# Designing a minibinder against archaeal ribonuclease P protein component 2

The binder covers a patch of ribonuclease P protein component 2 where helices meet strands and their connecting loops. This surface mixes exposed hydrophobic side chains with charged groups and accessible backbone. The binder is a 67-residue helical minibinder.

Target sequence: MKDKPLPKSLREKKRYIAFQAYGQGIDQKAIGKAIYTSAGRLLGRLEMAKAGISIITFDEKTKKGILRVSTKYADHAKASLLFIQSIDDQETIVHSLVSSGMLKKAKAVLV

Starting binder: MKKLRKAIQDKLIKFFKEIKREEWADKLAKDGPSKIGDYVFLIHDDLGIEPFEKAYLKGIKEFKKSQ

The two are predicted to dock like this:
Amino acid sequence: MKDKPLPKSLREKKRYIAFQAYGQGIDQKAIGKAIYTSAGRLLGRLEMAKAGISIITFDEKTKKGILRVSTKYADHAKASLLFIQSIDDQETIVHSLVSSGMLKKAKAVLV
Amino acid sequence: MKKLRKAIQDKLIKFFKEIKREEWADKLAKDGPSKIGDYVFLIHDDLGIEPFEKAYLKGIKEFKKSQ
């Protein structure tokens, strides 16, 4: 009798969220800090550690990027984007474009 | 940016009225377009983020059509 691997539904899963920002002078460090700060306000420190948000890429010309987050916290990550109101005292809007378990699908909207 | 935020504000106010939260619509109208993101905190568990995000994105789409 063979040992089964854990079902896919029991393994930790990630979502890739492509996002769009509007505003002036936004670099990857600034958007990353804004996203982390916003998510921290919504989740608190314990849940923030579980969410595991990281910025995969950000194009400073188009202001599109991708974040990775634990699947259980994908909706909180999307909410945290909408919660951002400014970056470096400049009014900013950030919203999701697509959410996917596949990085390649999320990258497709960046072109 | 002010016009984009105003378009989003208008759709969120309409959304709050549609879900029978007139108090949220009134408060957002008084707060102005600079505060639209703060309202994500008011989303109840039974609604989730999706209806709020849809209304938000409708505002963005409407603004882009008017450009």

All the structures and binding outcomes here are computed, and none is measured.

At the start, binder helix 1 lies against target Y22, E91 and I93, helix 3 covers target L42, A79 and F83, and helix 4 runs from target D75 past L82 to H95. Each variant is built on and compared with the reference, the best design so far. Mutations are always in the binder.

1. If F41->R and Y56->F are made, does binding suffer? Prediction: yes. In helix 3, F41 rests on target L42 and F83. Arginine keeps L42 and hydrogen-bonds to the backbone of the target's own R41, but leaves F83. In helix 4, F56 retains the tyrosine's contacts with target L82 and I93. Uncovering F83 may be the cost, though neither mutation is tested alone.

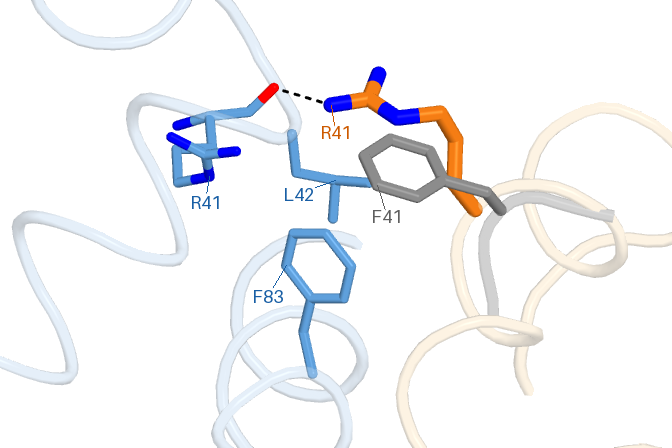
F41->R beside target R41, L42 and F83, with the old side chain gray, the new one orange and the target's residues blue. Only one of the repeated predictions is pictured each time, with dashes for its possible hydrogen bonds; a bond that most other predictions lack is treated as absent in the text.

2. Is the R5->M, F52->K, I60->L variant a tighter or a looser binder than the reference? Prediction: much looser. No reliable binding arrangement emerges. Methionine cannot reproduce R5's salt bridge to target E91 or its hydrogen bonds to the Q85 and T92 backbone. Lysine brings charge where F52 meets target L82, and leucine reshapes the contact with target H95. Any of these could contribute.

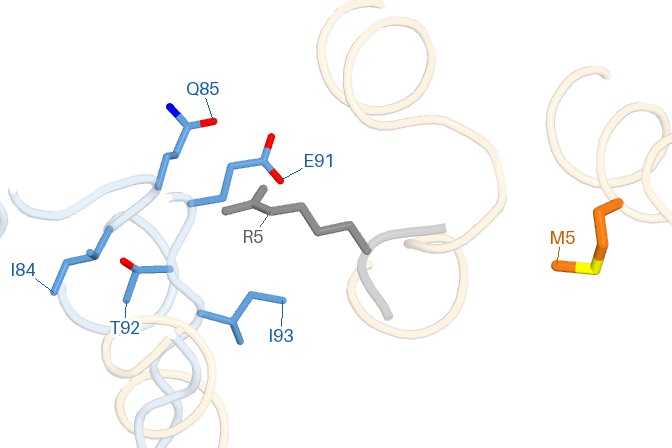
R5->M, overlaid on the reference pose, near target Q85, E91, T92 and I93.

3. Is the K35->E, E53->K, Y56->H variant an improvement? Prediction: no, a large step backward. The model cannot place it with confidence. K35 only grazes target Q85, but E53 pairs with target K78, so reversing its charge plausibly causes repulsion. Histidine also offers target L82 and I93 a smaller, more polar ring.

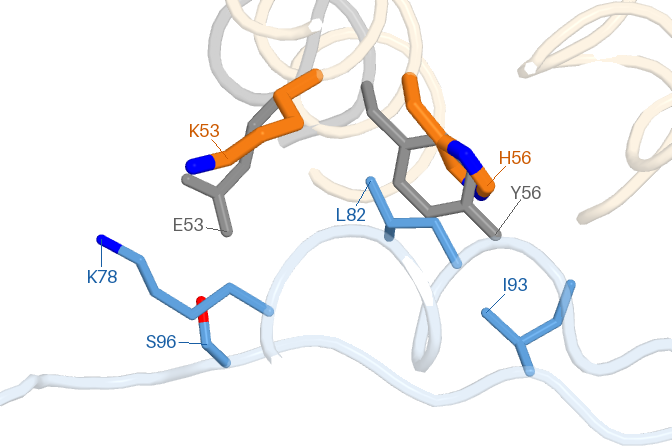
E53->K and Y56->H with target K78, L82, I93 and S96.

4. How would you describe the impact of G37->N and F63->W? Prediction: positive, most likely. G37 in helix 3 hardly reaches the target, whereas asparagine's amide hydrogen-bonds to the backbone of target L82 and I84 and nestles against F83 and Q85. In helix 4, W63 settles on target Y22, which F63 does not steadily contact. These gains seem to outweigh the lost hydrogen bonds from binder D38 to Q85 and binder K64 to Y22. This variant becomes the reference.

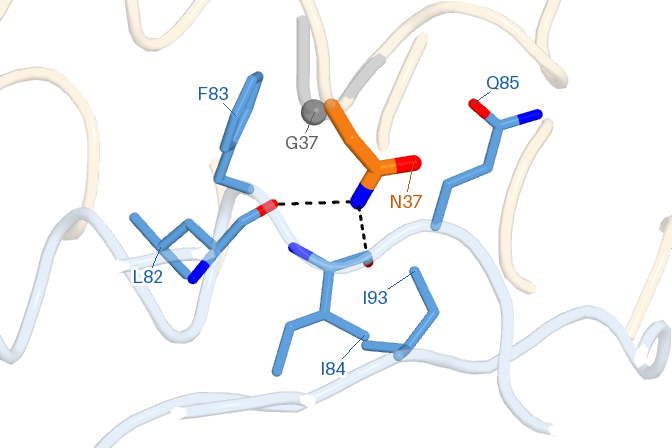
G37->N beside target L82, F83, I84 and Q85.

5. What consequence do W24->I, V40->A and F41->R have for binding? Prediction: essentially none. Position 24 stays off the interface. Alanine gives up valine's contacts with target L42 and A79, and arginine keeps only F83. Binder H44 now touches both L42 and A79, which may compensate. The reference stays.

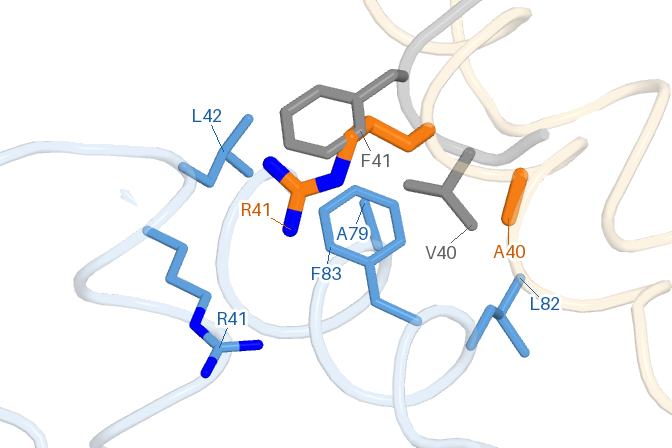
V40->A and F41->R with target L42, A79, L82 and F83.

6. If V40->A and L57->K are made, does binding suffer? Prediction: yes. Alanine now keeps only target L82, losing L42, A79 and F83, and H44 does not fill in. Lysine preserves L57's contact with target H95 and adds a hydrogen bond to the S96 backbone. Thinner hydrophobic cover may explain the decline, but the lysine could share responsibility.

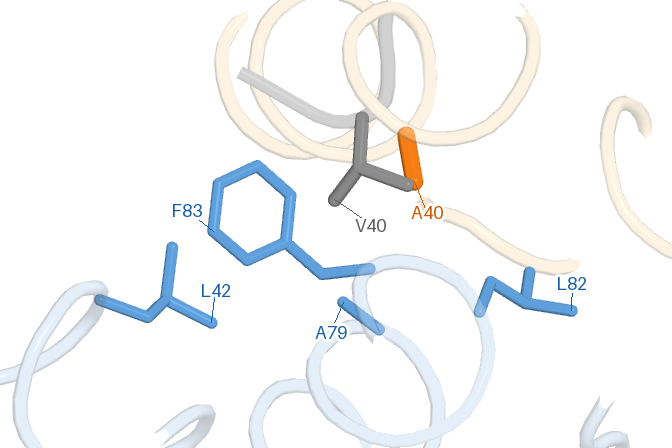
V40->A facing target L42, A79, L82 and F83.

7. Does the L4->A, Y56->Q, L57->M variant bind more tightly or more loosely? Prediction: far more loosely. Alanine in helix 1 loses L4's hold on target Y22 and only brushes I93. Glutamine merely skims target L82 and I93, while methionine still meets H95. Removing hydrophobic bulk around I93 is a likely cause.

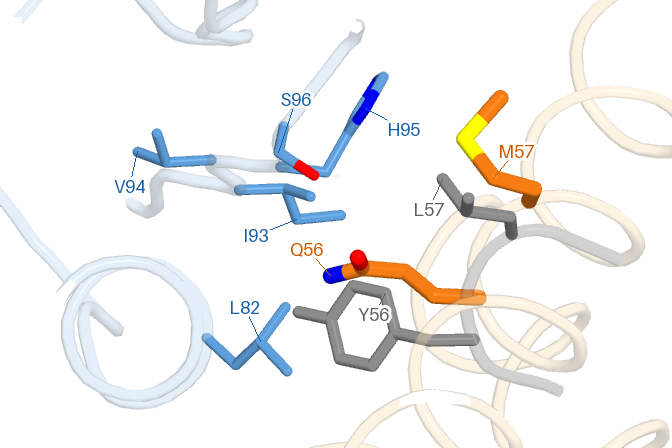
Y56->Q and L57->M with target L82, I93 and H95.

8. Does the N37->W, F41->M, I60->Q variant improve on the reference? Prediction: no, it falls far behind. Its placement is too uncertain to read contacts from. Tryptophan may be too bulky for N37's niche on the target backbone. Methionine replaces a ring against target L42 and F83, and glutamine puts a polar group where I60 meets Y22 and H95.

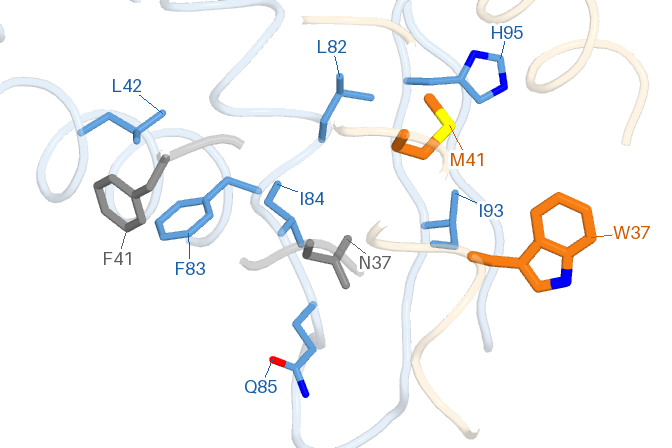
N37->W and F41->M, overlaid on the reference pose, near target L42, L82, F83 and I84.

9. What is the impact of F41->Y, F52->L and L57->M? Prediction: strongly negative, most likely. Each new side chain keeps its target partners: L42 and F83 for tyrosine, L82 for leucine and H95 for methionine. Binder Y56 slips off target I93 and binder E53 off L82, but the contacts do not really explain so large a drop.

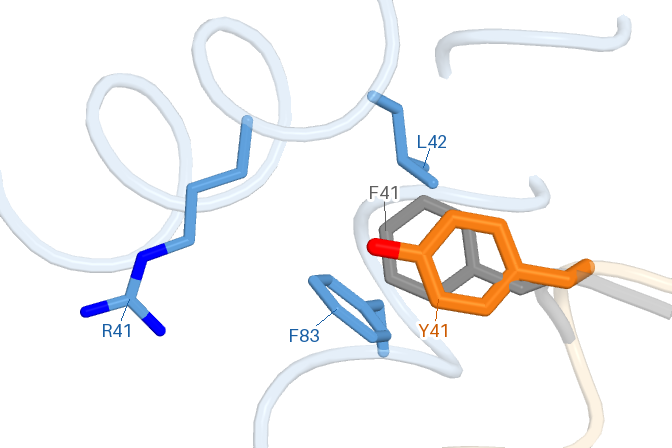
F41->Y beside target R41, L42 and F83.

10. What do N37->Q, F41->D and E53->K do to binding? Prediction: it becomes much weaker. Glutamine keeps the hydrogen bond to target I84 but loses the one to L82. Aspartate leaves target L42 and sets a charge against hydrophobic F83, while lysine still reaches L82 and S96. The binder shifts, pulling its V40, I49 and F52 away from target A79, D75 and L82, respectively.

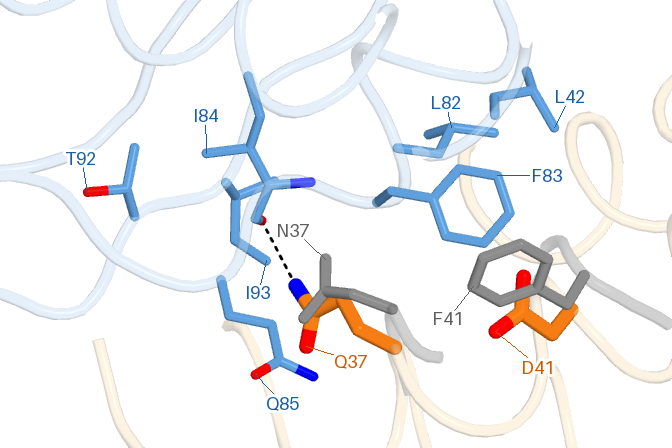
N37->Q and F41->D with target L42, L82, F83 and I84.

11. Would binding suffer with S34->Q, N37->M and I60->Y? Prediction: yes, severely. The computation finds no convincing complex. S34 bonds to target Q85 through its backbone, which glutamine could also do. Methionine, however, lacks N37's hydrogen-bonding amide, and tyrosine may crowd I60's place against target Y22 and H95.

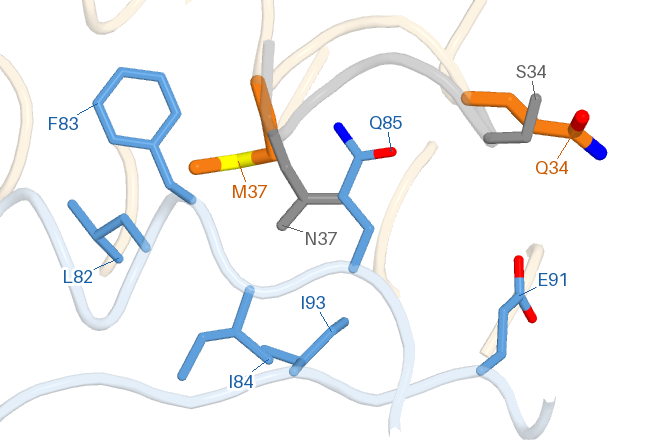
N37->M and S34->Q near target L82, I84 and Q85.

12. Is the N37->T, F41->Y, I60->T variant tighter or looser than the reference? Prediction: much looser. T37 touches only target Q85, giving up both backbone hydrogen bonds, and Y41 keeps F83 but loses L42. T60 adds hydrogen bonds to target Y22 and H95, apparently too little to make up the difference.

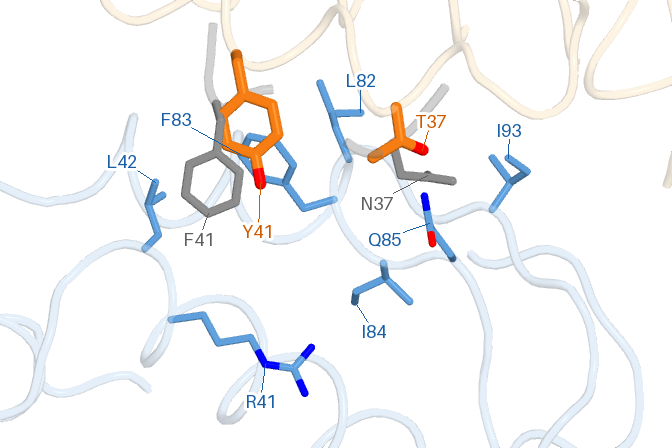
N37->T and F41->Y with target L42, L82, F83, I84 and Q85.

13. Is the L4->I, R5->Y, I49->L variant an improvement? Prediction: no, a big step backward. I4 loses target Y22, and L49 in helix 4 loses target L82, so even a change of branching may matter. Tyrosine keeps R5's hydrogen bonds to the target backbone but, being uncharged, cannot form the salt bridge with E91.

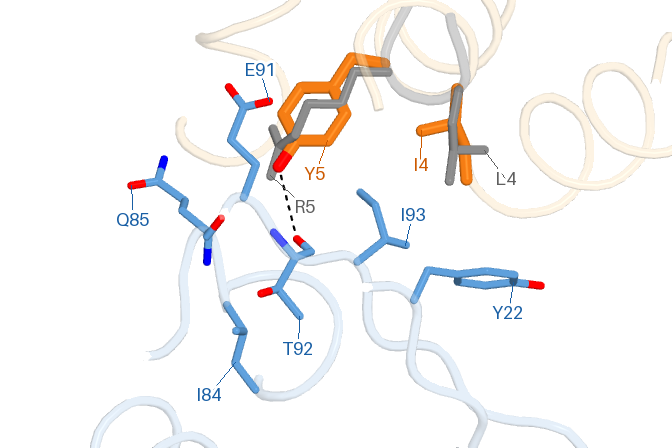
R5->Y and L4->I with target Y22, Q85, E91, T92 and I93.

14. How do I8->T, N37->Q and E53->K affect binding? Prediction: very negatively, most likely. No dependable pose results. Threonine weakens the hydrophobic character of I8, which lies on target I93. Glutamine lengthens the side chain that bonds to target L82 and I84, and lysine brings positive charge near K78. Their effects cannot be separated.

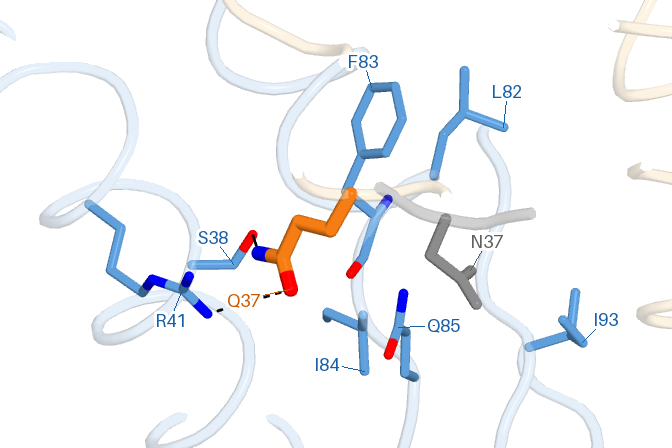
N37->Q near target L82, F83, I84 and Q85.

15. What consequence do N37->F, E50->D and K64->Y have? Prediction: binding becomes much weaker. Phenylalanine spreads over target L82, F83, Q85 and I93 but forfeits the backbone hydrogen bonds. Unlike E50, D50 pairs with target K78, though it also approaches the like-charged D75. Y64 finds no steady partner, and binder W63 leaves target Y22. Hydrophobic contact at 37 seems a poor substitute for the amide.

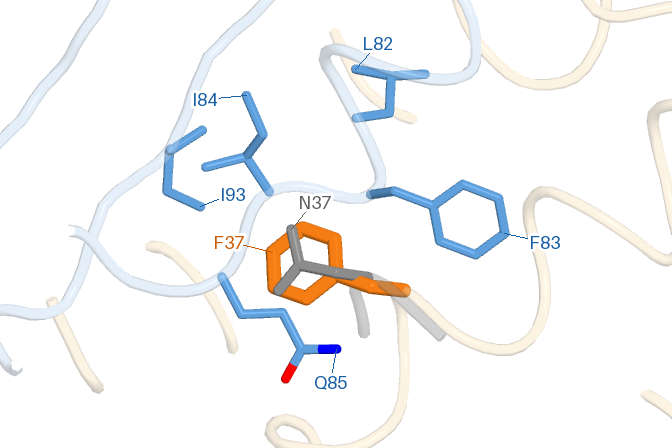
N37->F against target L82, F83, Q85 and I93.

16. If I36->L, E53->A and Y56->K are made, does binding suffer? Prediction: yes, badly. The binder has no trustworthy position on the target. I36 only skims target I93, but alanine removes E53's hydrogen bond to S96, and lysine puts charge against hydrophobic L82 and I93. Those two are the more plausible culprits.

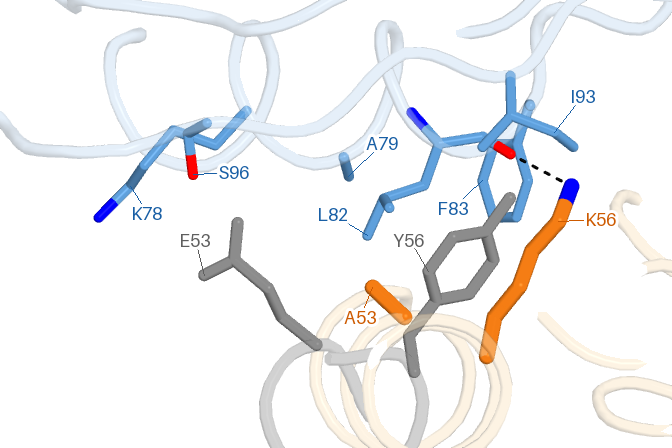
Y56->K and E53->A with target K78, L82, I93 and S96.

17. Is the N37->Q, F41->Y variant a tighter or a looser binder? Prediction: far looser. The longer glutamine bonds to the backbone of target I84 and T92 instead of L82 and I84, and binder R5 loses T92 and I93, suggesting competition between them. Tyrosine no longer sits steadily on target L42 or F83.

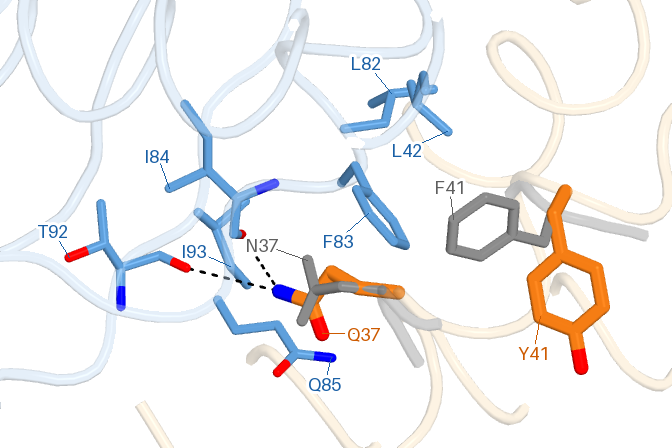
N37->Q and F41->Y with target L42, L82, F83, I84 and T92.

18. Is the F41->L, Y56->F, W63->Y variant an improvement? Prediction: yes. Leucine keeps target F83 but releases L42, F56 holds L82 and I93 as before, and Y63 loses tryptophan's contact with Y22. The contacts do not explain the gain, although dropping the hydroxyl at 56 may suit its hydrophobic neighbors. This variant becomes the reference.

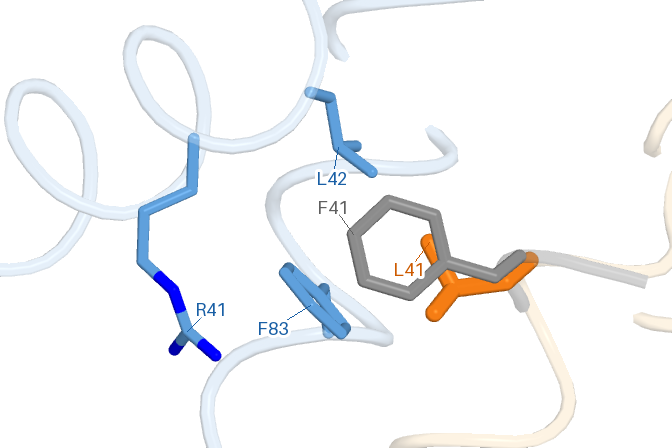
F41->L beside target R41, L42 and F83.

19. How would you describe the impact of I19->N, H44->F and Y63->W? Prediction: positive, most likely. Position 19 remains off the interface. Where H44 in helix 3 has no steady partner, phenylalanine lies against target D75, H76 and A79, and W63 regains Y22. The added aromatic cover probably outweighs the loss of binder V40's contact with F83 and binder E53's salt bridge to K78. These mutations are carried forward.

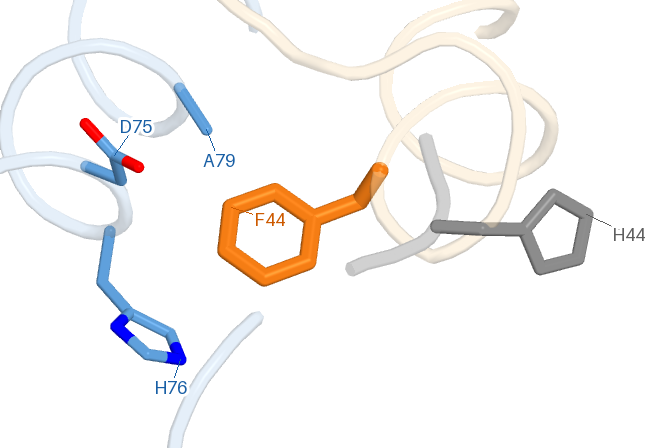
H44->F against target D75, H76 and A79.

Variant 19 is the best design overall, predicted to bind far better than the start, with a confidently modelled interface. It carries I19->N, G37->N, F41->L, H44->F, Y56->F and F63->W.

Final binder: MKKLRKAIQDKLIKFFKENKREEWADKLAKDGPSKINDYVLLIFDDLGIEPFEKAFLKGIKEWKKSQ

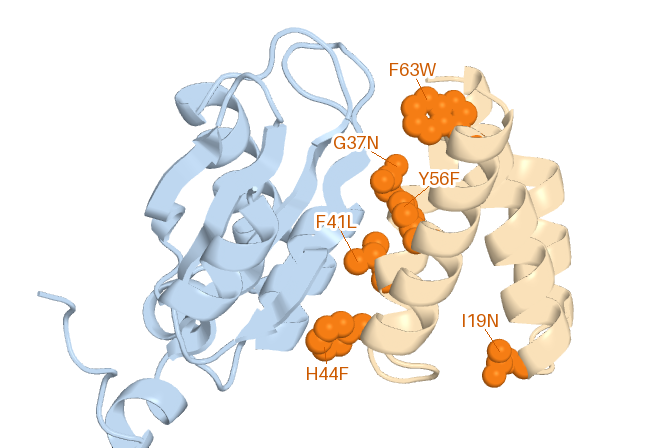
The final complex, with the target pale blue, the binder pale orange and side chains that differ from the start as orange spheres.

So what does this target want? Because mutations come in groups, each preference is an inference. The predictions favor hydrophobic cover over target A79, L82, F83 and I93, supplied by binder L4, I8, V40, L41, I49, F52 and F56. They also favor large aromatics at the edges, with binder F44 by target H76 and W63 on Y22, while binder L57 and I60 cover H95.

Among polar contacts, the predictions favor asparagine at binder position 37 for the backbone of target L82 and I84, arginine at 5 for E91 and the nearby backbone, and glutamate at 53 for S96. Every variant replacing N37, R5 or E53 is predicted to bind much more weakly. The predictions also argue against polar or charged replacements for the ring at binder position 56, tyrosine or aspartate at 41, and giving up hydrophobic cover simply to add a hydrogen bond.